# A nanobody on the surface of a Lingula IAP repeat protein

The surface this nanobody covered in the models ran from an aromatic patch, along an exposed strand edge, to a tryptophan on a neighbouring helix. It belonged to Baculoviral IAP repeat-containing protein 7-B-like from Lingula unguis, of which the sequence may represent one domain. All structures and binding effects here came from computation, and none was measured.

Target: MRVEDFAVDALFAGPAYPQFTDICNRRATFGTWPLFLPELPDKLQAAGFFYTGFCDYVTCFYCGGQLRNWEDEGGSLTNVAWLEHARWVPRCPFLIAEKGQQFIDMVQSIYPPK

Starting nanobody: QVQLVESGGGLVQAGGSLRLSCAASGSIGIIDYMGWYRQAPGKERELVAAIFLNGYASYADSVKGRFTISRDNAKNTVYLQMNSLKPEDTAVYYCNFKTPVGDGKYLRMESYWGKGTPVTVSS

A model of the two together, with the target as the first chain:
């Protein structure tokens, strides 16, 4: 018998990983980050993500959502991490607080999730 | 079908030690997160300790220096070594595993919970 929980945002009144609220703690997790993606850690930690050591998977400290398959090009936006955060988890409270609804609505309009 | 099975709980005198284990049965994918939570009667469930796939561990302030979490990835098993136990540590202890699920860029985290193992620390 198992208990499943798929509702990341709905189950927590606060961050899913409170220990990573501090950006310095998130930064510390990227020591084993893949060398061929060296520009991403600064963007990832700023956008709420931390790294737990498997491939290029990163997890948002607040909503608990996980993203992967990052591109080695930085993209046209300086904050590709914020773009993907807004694209895939538009209701994340940390994202909303940091970037605002207008940014999220723009991303959702231009880059809807597939 | 995946089931989590805790073991190692029981009755112990204050100052004593217990070692909890939790293992997944069945086919489970990569386990990104393994955590121990506890719930005392009349209290909300609280995080005690957690460990990630790369061995990065965190602890509640109330247990730092007394409890140690570890994981054996080959056996899909998490351990909690509890030393210097206090009556305040009395609770039902639950393990929680989180595994990423999905086939695209975004992965949701699927949680698995054990049924709990009671720990009683007598004075």
């Amino acid at each position: 018998m198992r208990v499943e929980d798929f509702a990341v945002d709905a189950l927590f009144a606060g961050p899913a990983y409170p220990q990573f609220t501090d950006i310095c703690n998130r930064r510390a997790t990227f020591g084993t980050w893949p060398l061929f993606l060296p520009e991403l850690p600064d963007k990832l930690q700023a956008a709420g993500f931390f790294y737990t050591g498997f491939c290029d998977y990163v997890t948002c400290f607040y909503c608990g959502g996980q993203l992967r398959n990052w591109e080695d090009e930085g993209g046209s936006l300086t904050n590709v991490a914020w773009l993907e955060h807004a694209r895939w988890v538009p209701r994340c409270p940390f994202l909303i607080a940091e970037k605002g609804q207008q940014f999220i609505d723009m991303v959702q309009s231009i880059y809807p999730p597939k | 079908q995946v089931q989590l099975v805790e073991s190692g709980g029981g009755l112990v005198q204050a100052g004593g030690s217990l070692r909890l284990s939790c293992a997944a049965s069945g086919s489970i994918g990569i386990i990104d997160y393994m955590g121990w939570y506890r719930q005392a009667p009349g209290k909300e469930r609280e995080l005690v300790a957690a460990i990630f796939l790369n061995g990065y561990a965190s602890y509640a302030d109330s247990v730092k220096g007394r409890f140690t979490i570890s994981r054996d990835n080959a056996k899909n098993t998490v351990y909690l070594q509890m030393n210097s136990l206090k009556p305040e540590d009395t609770a039902v202890y639950y393990c929680n595993f989180k595994t990423p699920v999905g086939d695209g860029k975004y992965l949701r985290m699927e949680s698995y919970w054990g049924k709990g193992t009671p720990v009683t620390v007598s004075s």

Numbering is sequential along each chain and follows no antibody scheme. CDR1 and CDR2 lay over the target's Y17, F20, F50, T52 and F54, while CDR3 followed its Q66 to R68 and reached W88. Each mutant was made from, and compared with, the running best, initially the starting nanobody.

## The aromatic patch and the CDR3 loop

The first mutant combined F to Y at position 52 with G to H at position 104. The phenylalanine had rested against the target's Y17, F20, F50 and T52, and the glycine backbone had hydrogen-bonded to its R68. Predicted affinity stood far below that of the running best. No reliable placement emerged, so neither the contacts nor the blame could be assigned.

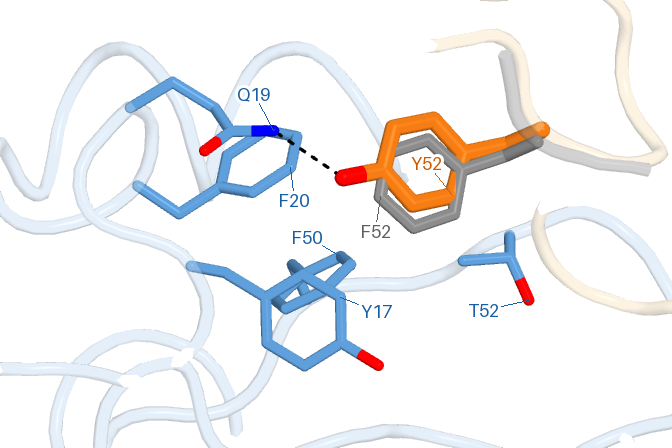
F to Y at position 52 near target Y17, F20, F50 and T52, with the old side chain gray, the new one orange and target residues blue. The close-ups each come from a single predicted structure, whose polar contacts are dashed; the text follows the consensus of the predictions, so the two can differ.

Next came G to L at position 104, again at the bond to target R68, with Y to I at position 112, which had no lasting target contact. Grafting these onto the running best greatly loosened its predicted grip. The binding geometry was again uncertain. The loop may need glycine's backbone freedom at 104, but that position was never changed alone.

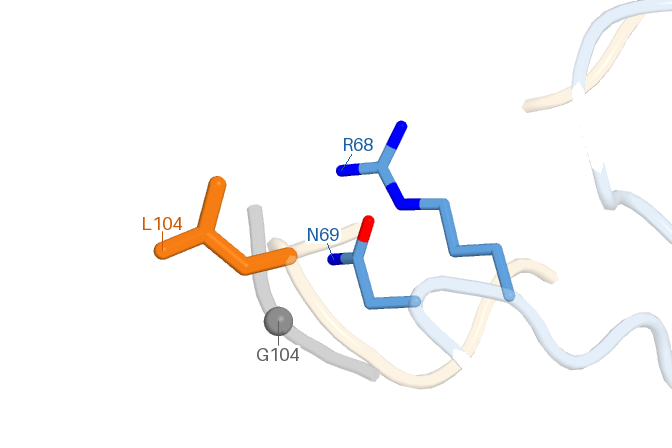
G to L at position 104, beside target R68 and N69.

Y to G at position 106 removed a ring that had lain against the target's L67, W88 and V89. With this edit, the complex was expected to be less stable. The model gave no dependable arrangement, though leaving that hydrophobic patch uncovered was a plausible cause.

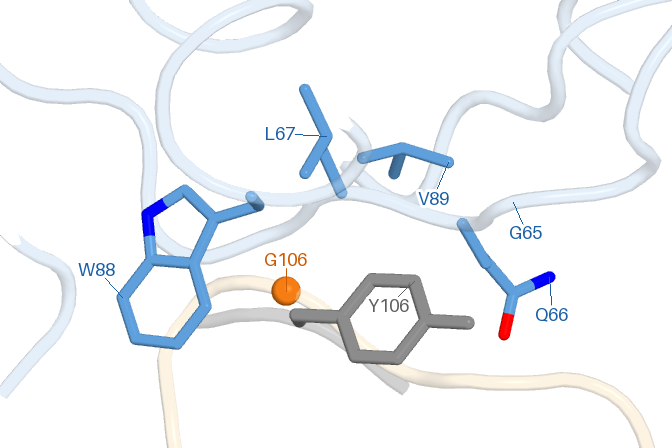
Y to G at position 106, with target L67, W88 and V89.

## Around the target's E4, Y17 and Q66

E to N at position 110 neutralized a carboxylate close to the target's E4. The computed verdict on binding was steady. Asparagine found no consistent partner, and the like-charge pairing had probably cost little. The glutamate stayed.

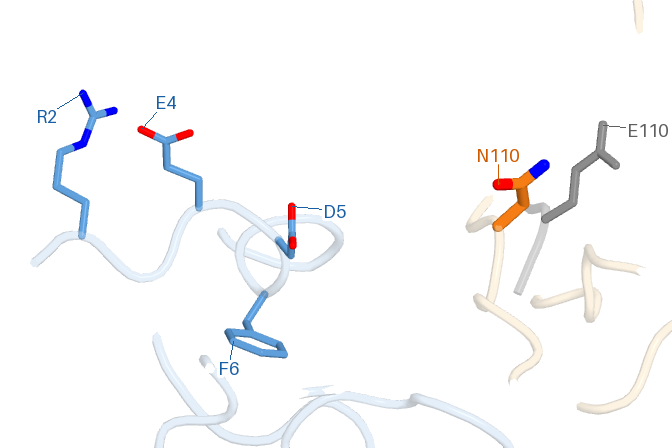
E to N at position 110, near target R2, E4, D5 and F6.

Y to F at position 33 took the hydroxyl off a ring touching the target's Y17. This variant's predicted affinity was maintained. Phenylalanine made the same contact, suggesting that the hydroxyl added little, and the edit was not kept.

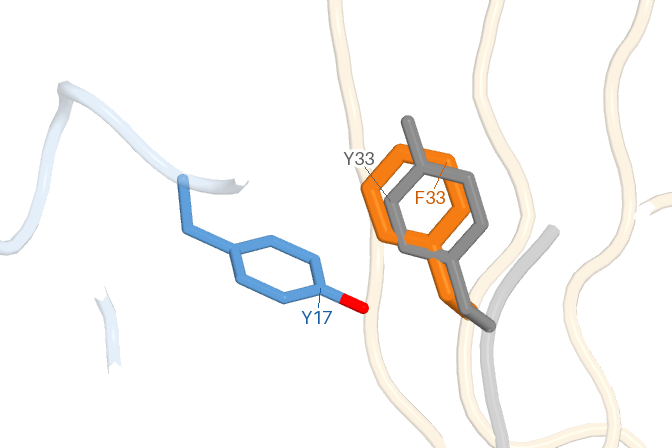
Y to F at position 33, beside target Y17.

M to Q at position 109 replaced a side chain that leaned on the target's Q66. The binder ended up binding far better in the prediction, and this mutant became the running best. Glutamine still met Q66, but also lay against target Y17 and hydrogen-bonded to it. Elsewhere, binder D32 gained a hydrogen bond to Q66, L53 paired backbones with target T52, and P100 reached target Y57. An amide of roughly methionine's length apparently suited these polar neighbours and helped seat all three loops.

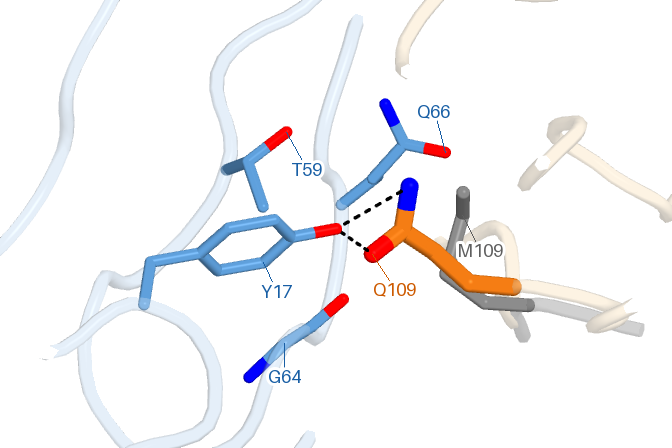
M to Q at position 109, among target Y17, T59, G64 and Q66.

## Along the strand edge

R to P at position 108 changed a residue that only grazed the target's Q66. Modelled affinity fell below that of the running best. Proline held no regular contact. So little was lost directly that the backbone was the likelier cause, since proline restricts its angles and lacks an amide hydrogen.

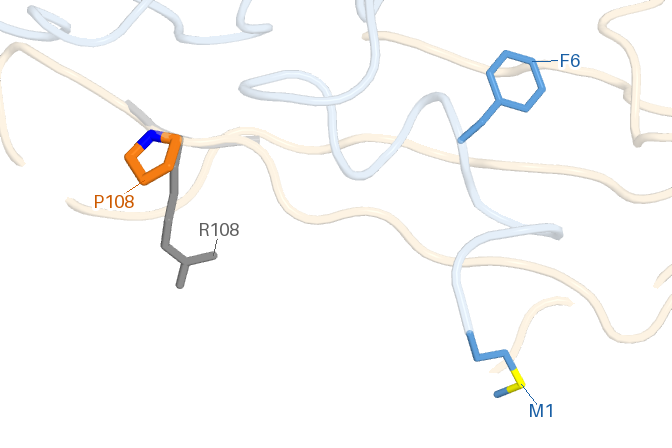
R to P at position 108, with target M1 and F6.

Y to G at position 106 was then tried in the current background, where the ring covered the target's G65, L67, W88 and V89. The edit loosened the predicted grip. Glycine merely brushed target Q66, L67 and W88, and binder K105 lost its hydrogen bond to the R68 backbone. The tyrosine seemed both to bury hydrophobic surface and to steady its neighbour.

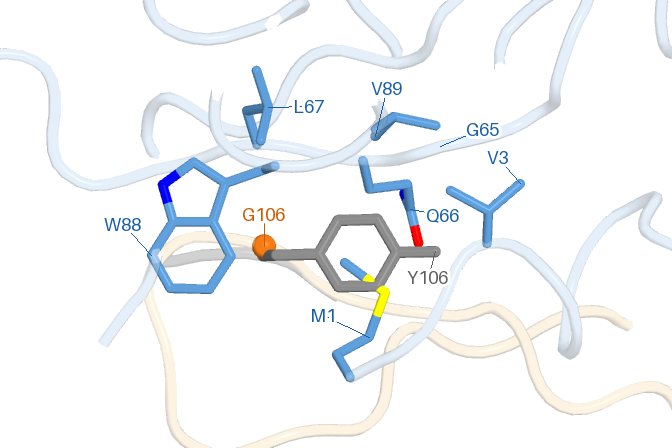
Y to G at position 106, facing target G65, Q66, L67, W88 and V89.

## The pocket by F20 and F50, and its rim

F to Y at position 52 now came alone, altering the ring held among the target's Y17, F20, F50 and T52. The complex was computed to be less stable. Tyrosine kept those neighbours and added a hydrogen bond to target Q19, so the contacts did not explain the loss. Perhaps the hydroxyl was crowded or costly to strip of water.

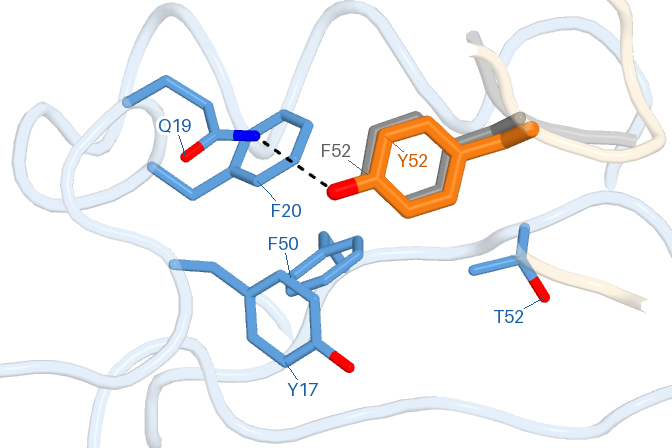
F to Y at position 52, with target Y17, Q19, F20, F50 and T52.

F to L at position 52 exchanged the same ring for a branched aliphatic group. The predicted verdict was improved binding, and leucine was carried forward. It kept the target's F20, F50 and T52 and traded Y17 for T29. Binder Y56 gained target A28, while S58 lost a hydrogen bond to Q19. Together with the tyrosine result, this suggested a pocket suited to a compact, nonpolar side chain.

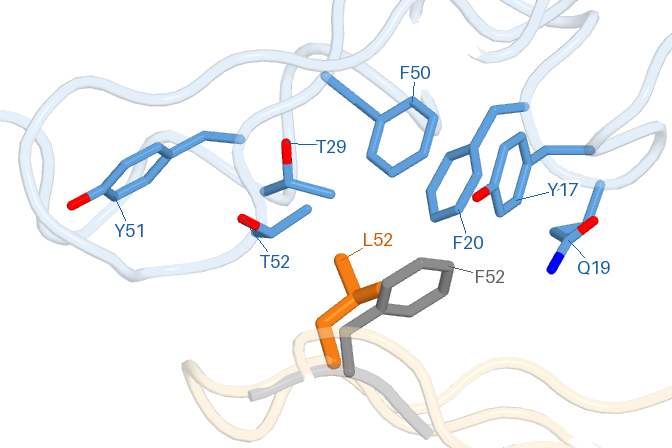
F to L at position 52, among target Y17, F20, T29, F50 and T52.

D to L at position 32 was paired with K to R at position 98. The aspartate had touched the target's T52 and hydrogen-bonded to Q66, and the lysine had lain along its Y17. The variant's computed affinity increased, and both edits joined the running best. Leucine covered target T52 and F54, while arginine kept Y17 and hydrogen-bonded to the A16 backbone. Binder R108 gained a backbone bond to Q66, though Q109 no longer rested on that residue. Either the added hydrophobic cover or the guanidinium's reach could have been responsible.

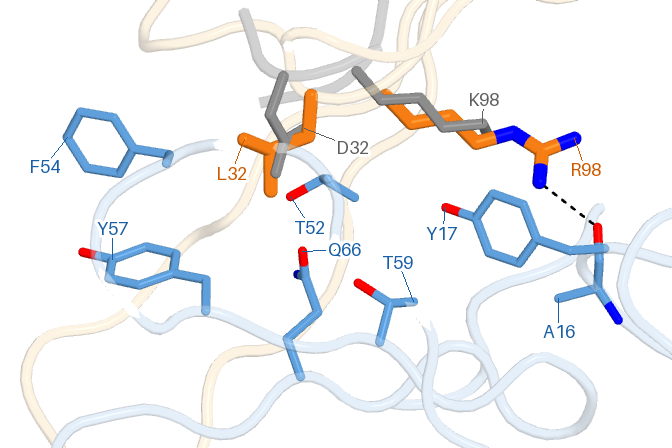
D to L at position 32 and K to R at position 98, with target A16, Y17, T52, F54 and Q66.

## The flanks at F54, A16 and W88

L to Y at position 32 came with K to W at position 105. The leucine had covered the target's T52 and F54. The lysine had bonded to the backbone of its R68 and N69 and lain against E84 and W88. The binder was predicted to end up binding worse. Tyrosine left F54 for Q66 and Y17, hydrogen-bonding to the latter. Tryptophan kept the R68 backbone pairing and met N69 and W88, but lost the other bonds and E84. Binder N54 also gave up its bonds to target Y51 and T52, gaining one to T32. Added bulk may have shifted CDR2, though neither edit was isolated.

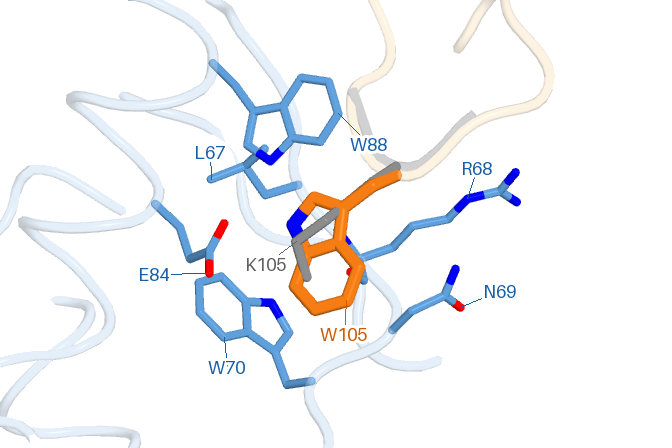
K to W at position 105, near target R68, N69, E84 and W88.

I to S at position 30 shrank a side chain touching the target's F54. Expected affinity stood level with that of the running best. Serine still reached F54, so the larger hydrophobe seemed dispensable. Isoleucine remained.

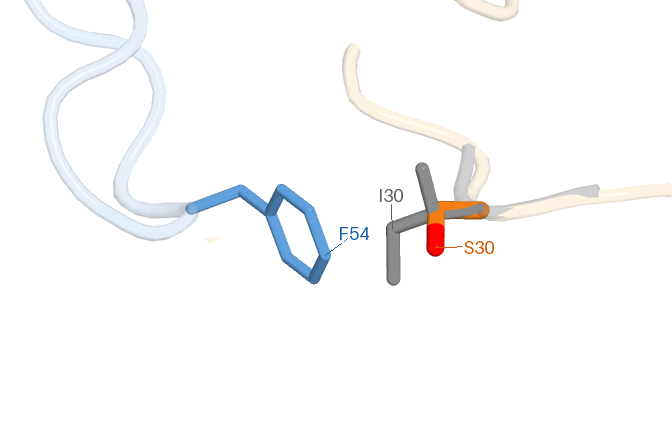
I to S at position 30, beside target F54.

R to Y at position 98 replaced the residue that bonded to the target's A16 backbone and lay along Y17. This weakened the modelled grip. Tyrosine retained Y17 but not the hydrogen bond, which suggested that a long, flexible donor served better than a ring.

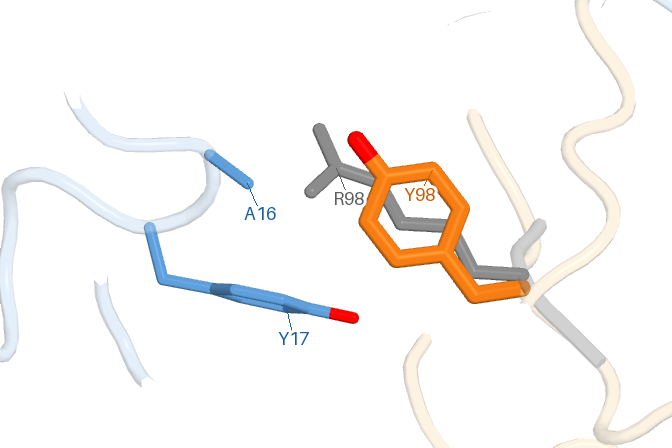
R to Y at position 98, with target A16 and Y17.

N to E at position 54 changed a residue that hydrogen-bonded to the backbone of the target's T29, Y51 and T52 and touched T52 and G53. The complex was predicted to be about as stable as before. Glutamate kept G53 and bonded to target T32 instead, while binder L52 lost T29 and T52, and L53 lost its backbone pairing. The contacts did not explain why this cost so little. Asparagine stayed.

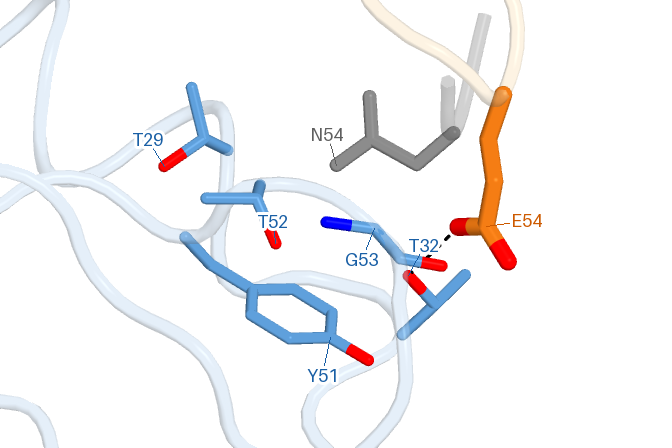
N to E at position 54, among target T29, T32, Y51, T52 and G53.

K to T at position 105 shortened the residue spanning the target's R68, N69, E84 and W88. The verdict from the model was steady binding, and lysine was retained. Threonine preserved only the R68 backbone pairing and the W88 contact, implying that lysine's charge and length were not essential.

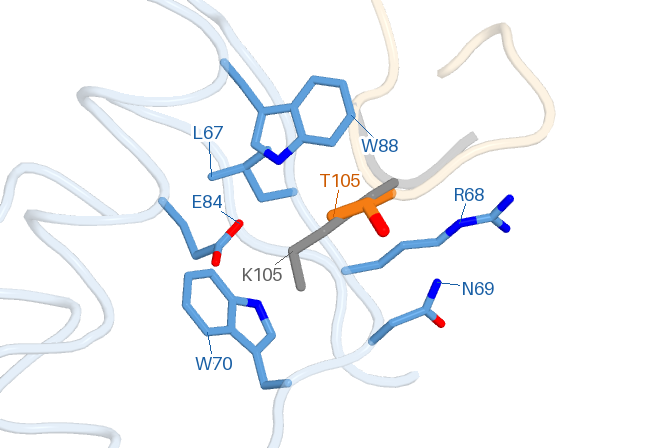
K to T at position 105, with target R68, N69, E84 and W88.

## The CDR3 turn and neighbouring contacts

Y to F at position 56 was combined with G to S at position 102. The tyrosine had sat against the target's F20, A28 and T29, and the glycine had skimmed its R68. This variant's predicted affinity decreased sharply. Both new residues kept those contacts and binder L107 gained target Q66, but D103 lost its backbone bond to R68. Serine may have strained the turn, although the missing hydroxyl could also have mattered.

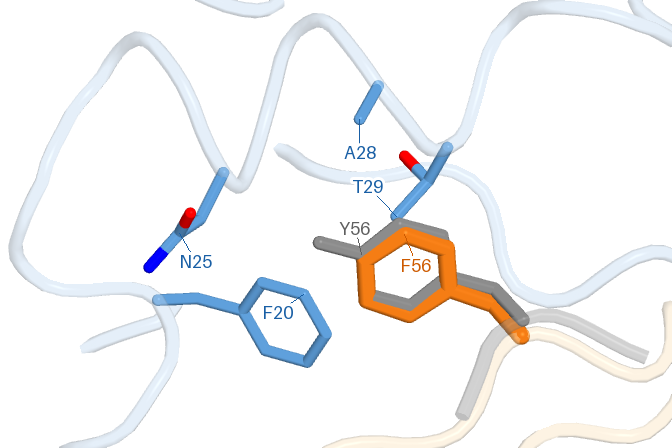
Y to F at position 56, near target F20, N25, A28 and T29.

T to N at position 99 altered a residue in marginal contact with the target's Q66. The binder was expected to bind about as well as before. Asparagine was equally peripheral, which probably explained the tolerance, and it was not adopted.

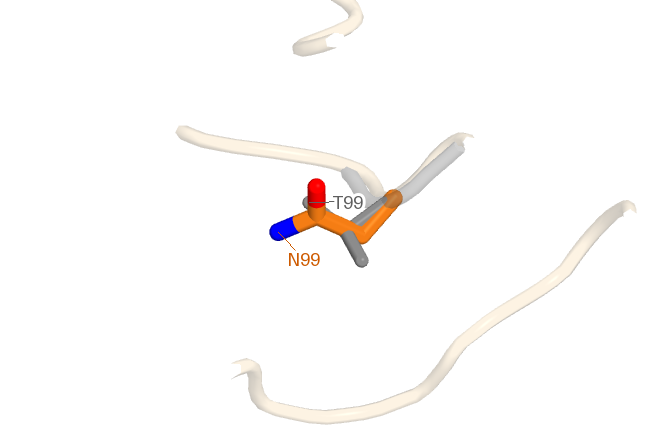
T to N at position 99, with no target residue near enough to draw.

L to Y at position 32 was also tried with G to T at position 102, changing the residues that covered the target's T52 and F54 and grazed its R68. Computed affinity stood far below that of the running best. Tyrosine again left F54, touching T52 and Q66, and threonine held no stable contact. Despite some new packing nearby, binder D103 and R108 lost backbone bonds to target R68 and Q66, and P100 left Y57. The D103 bond had vanished with both replacements of G102, which pointed to the turn without proving it.

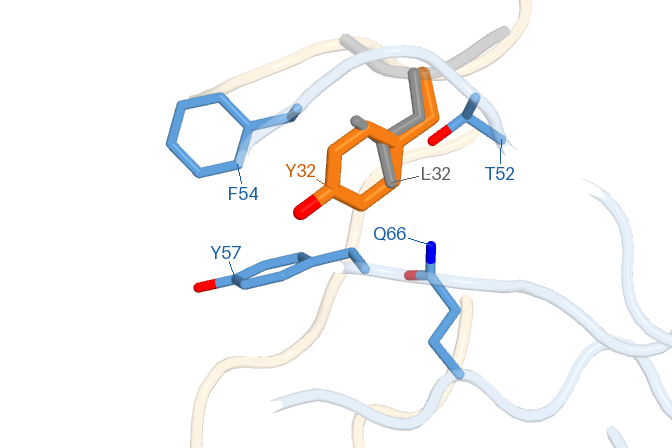
L to Y at position 32, with target T52, F54, Y57 and Q66.

## What the target wants from a binder

The best design carried M to Q at position 109, F to L at position 52, D to L at position 32 and K to R at position 98. It was predicted to bind far better than the start, with a confidently modelled interface.

Final nanobody: QVQLVESGGGLVQAGGSLRLSCAASGSIGIILYMGWYRQAPGKERELVAAILLNGYASYADSVKGRFTISRDNAKNTVYLQMNSLKPEDTAVYYCNFRTPVGDGKYLRQESYWGKGTPVTVSS

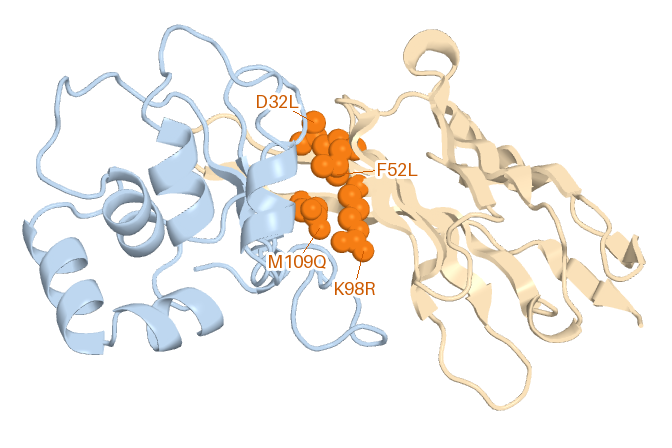
The whole final complex, with the target pale blue, the binder pale orange and the side chains that differ from the start as orange spheres.

The predictions favored glutamine at binder position 109, hydrogen-bonding to the target's Y17 and A7 backbone, and a compact hydrophobe at 52 against target F20 and F50. They favored keeping tyrosine at 106 over target L67, W88 and V89, and arginine at 98 within reach of the A16 backbone. Leucine at 32 suited target T52 and F54, though its benefit was seen only alongside that arginine. Binder positions 30, 33, 54, 99, 105 and 110 each tolerated a substitution.

The models also favored a CDR3 backbone able to follow the target's Q66 to R68. They argued against proline at binder position 108, glycine at 106 and tyrosine at 52 or 98. Tyrosine at 32, tryptophan at 105, phenylalanine at 56, isoleucine at 112 and replacements of the glycines at 102 and 104 fared poorly only in paired edits, so those cautions were less certain.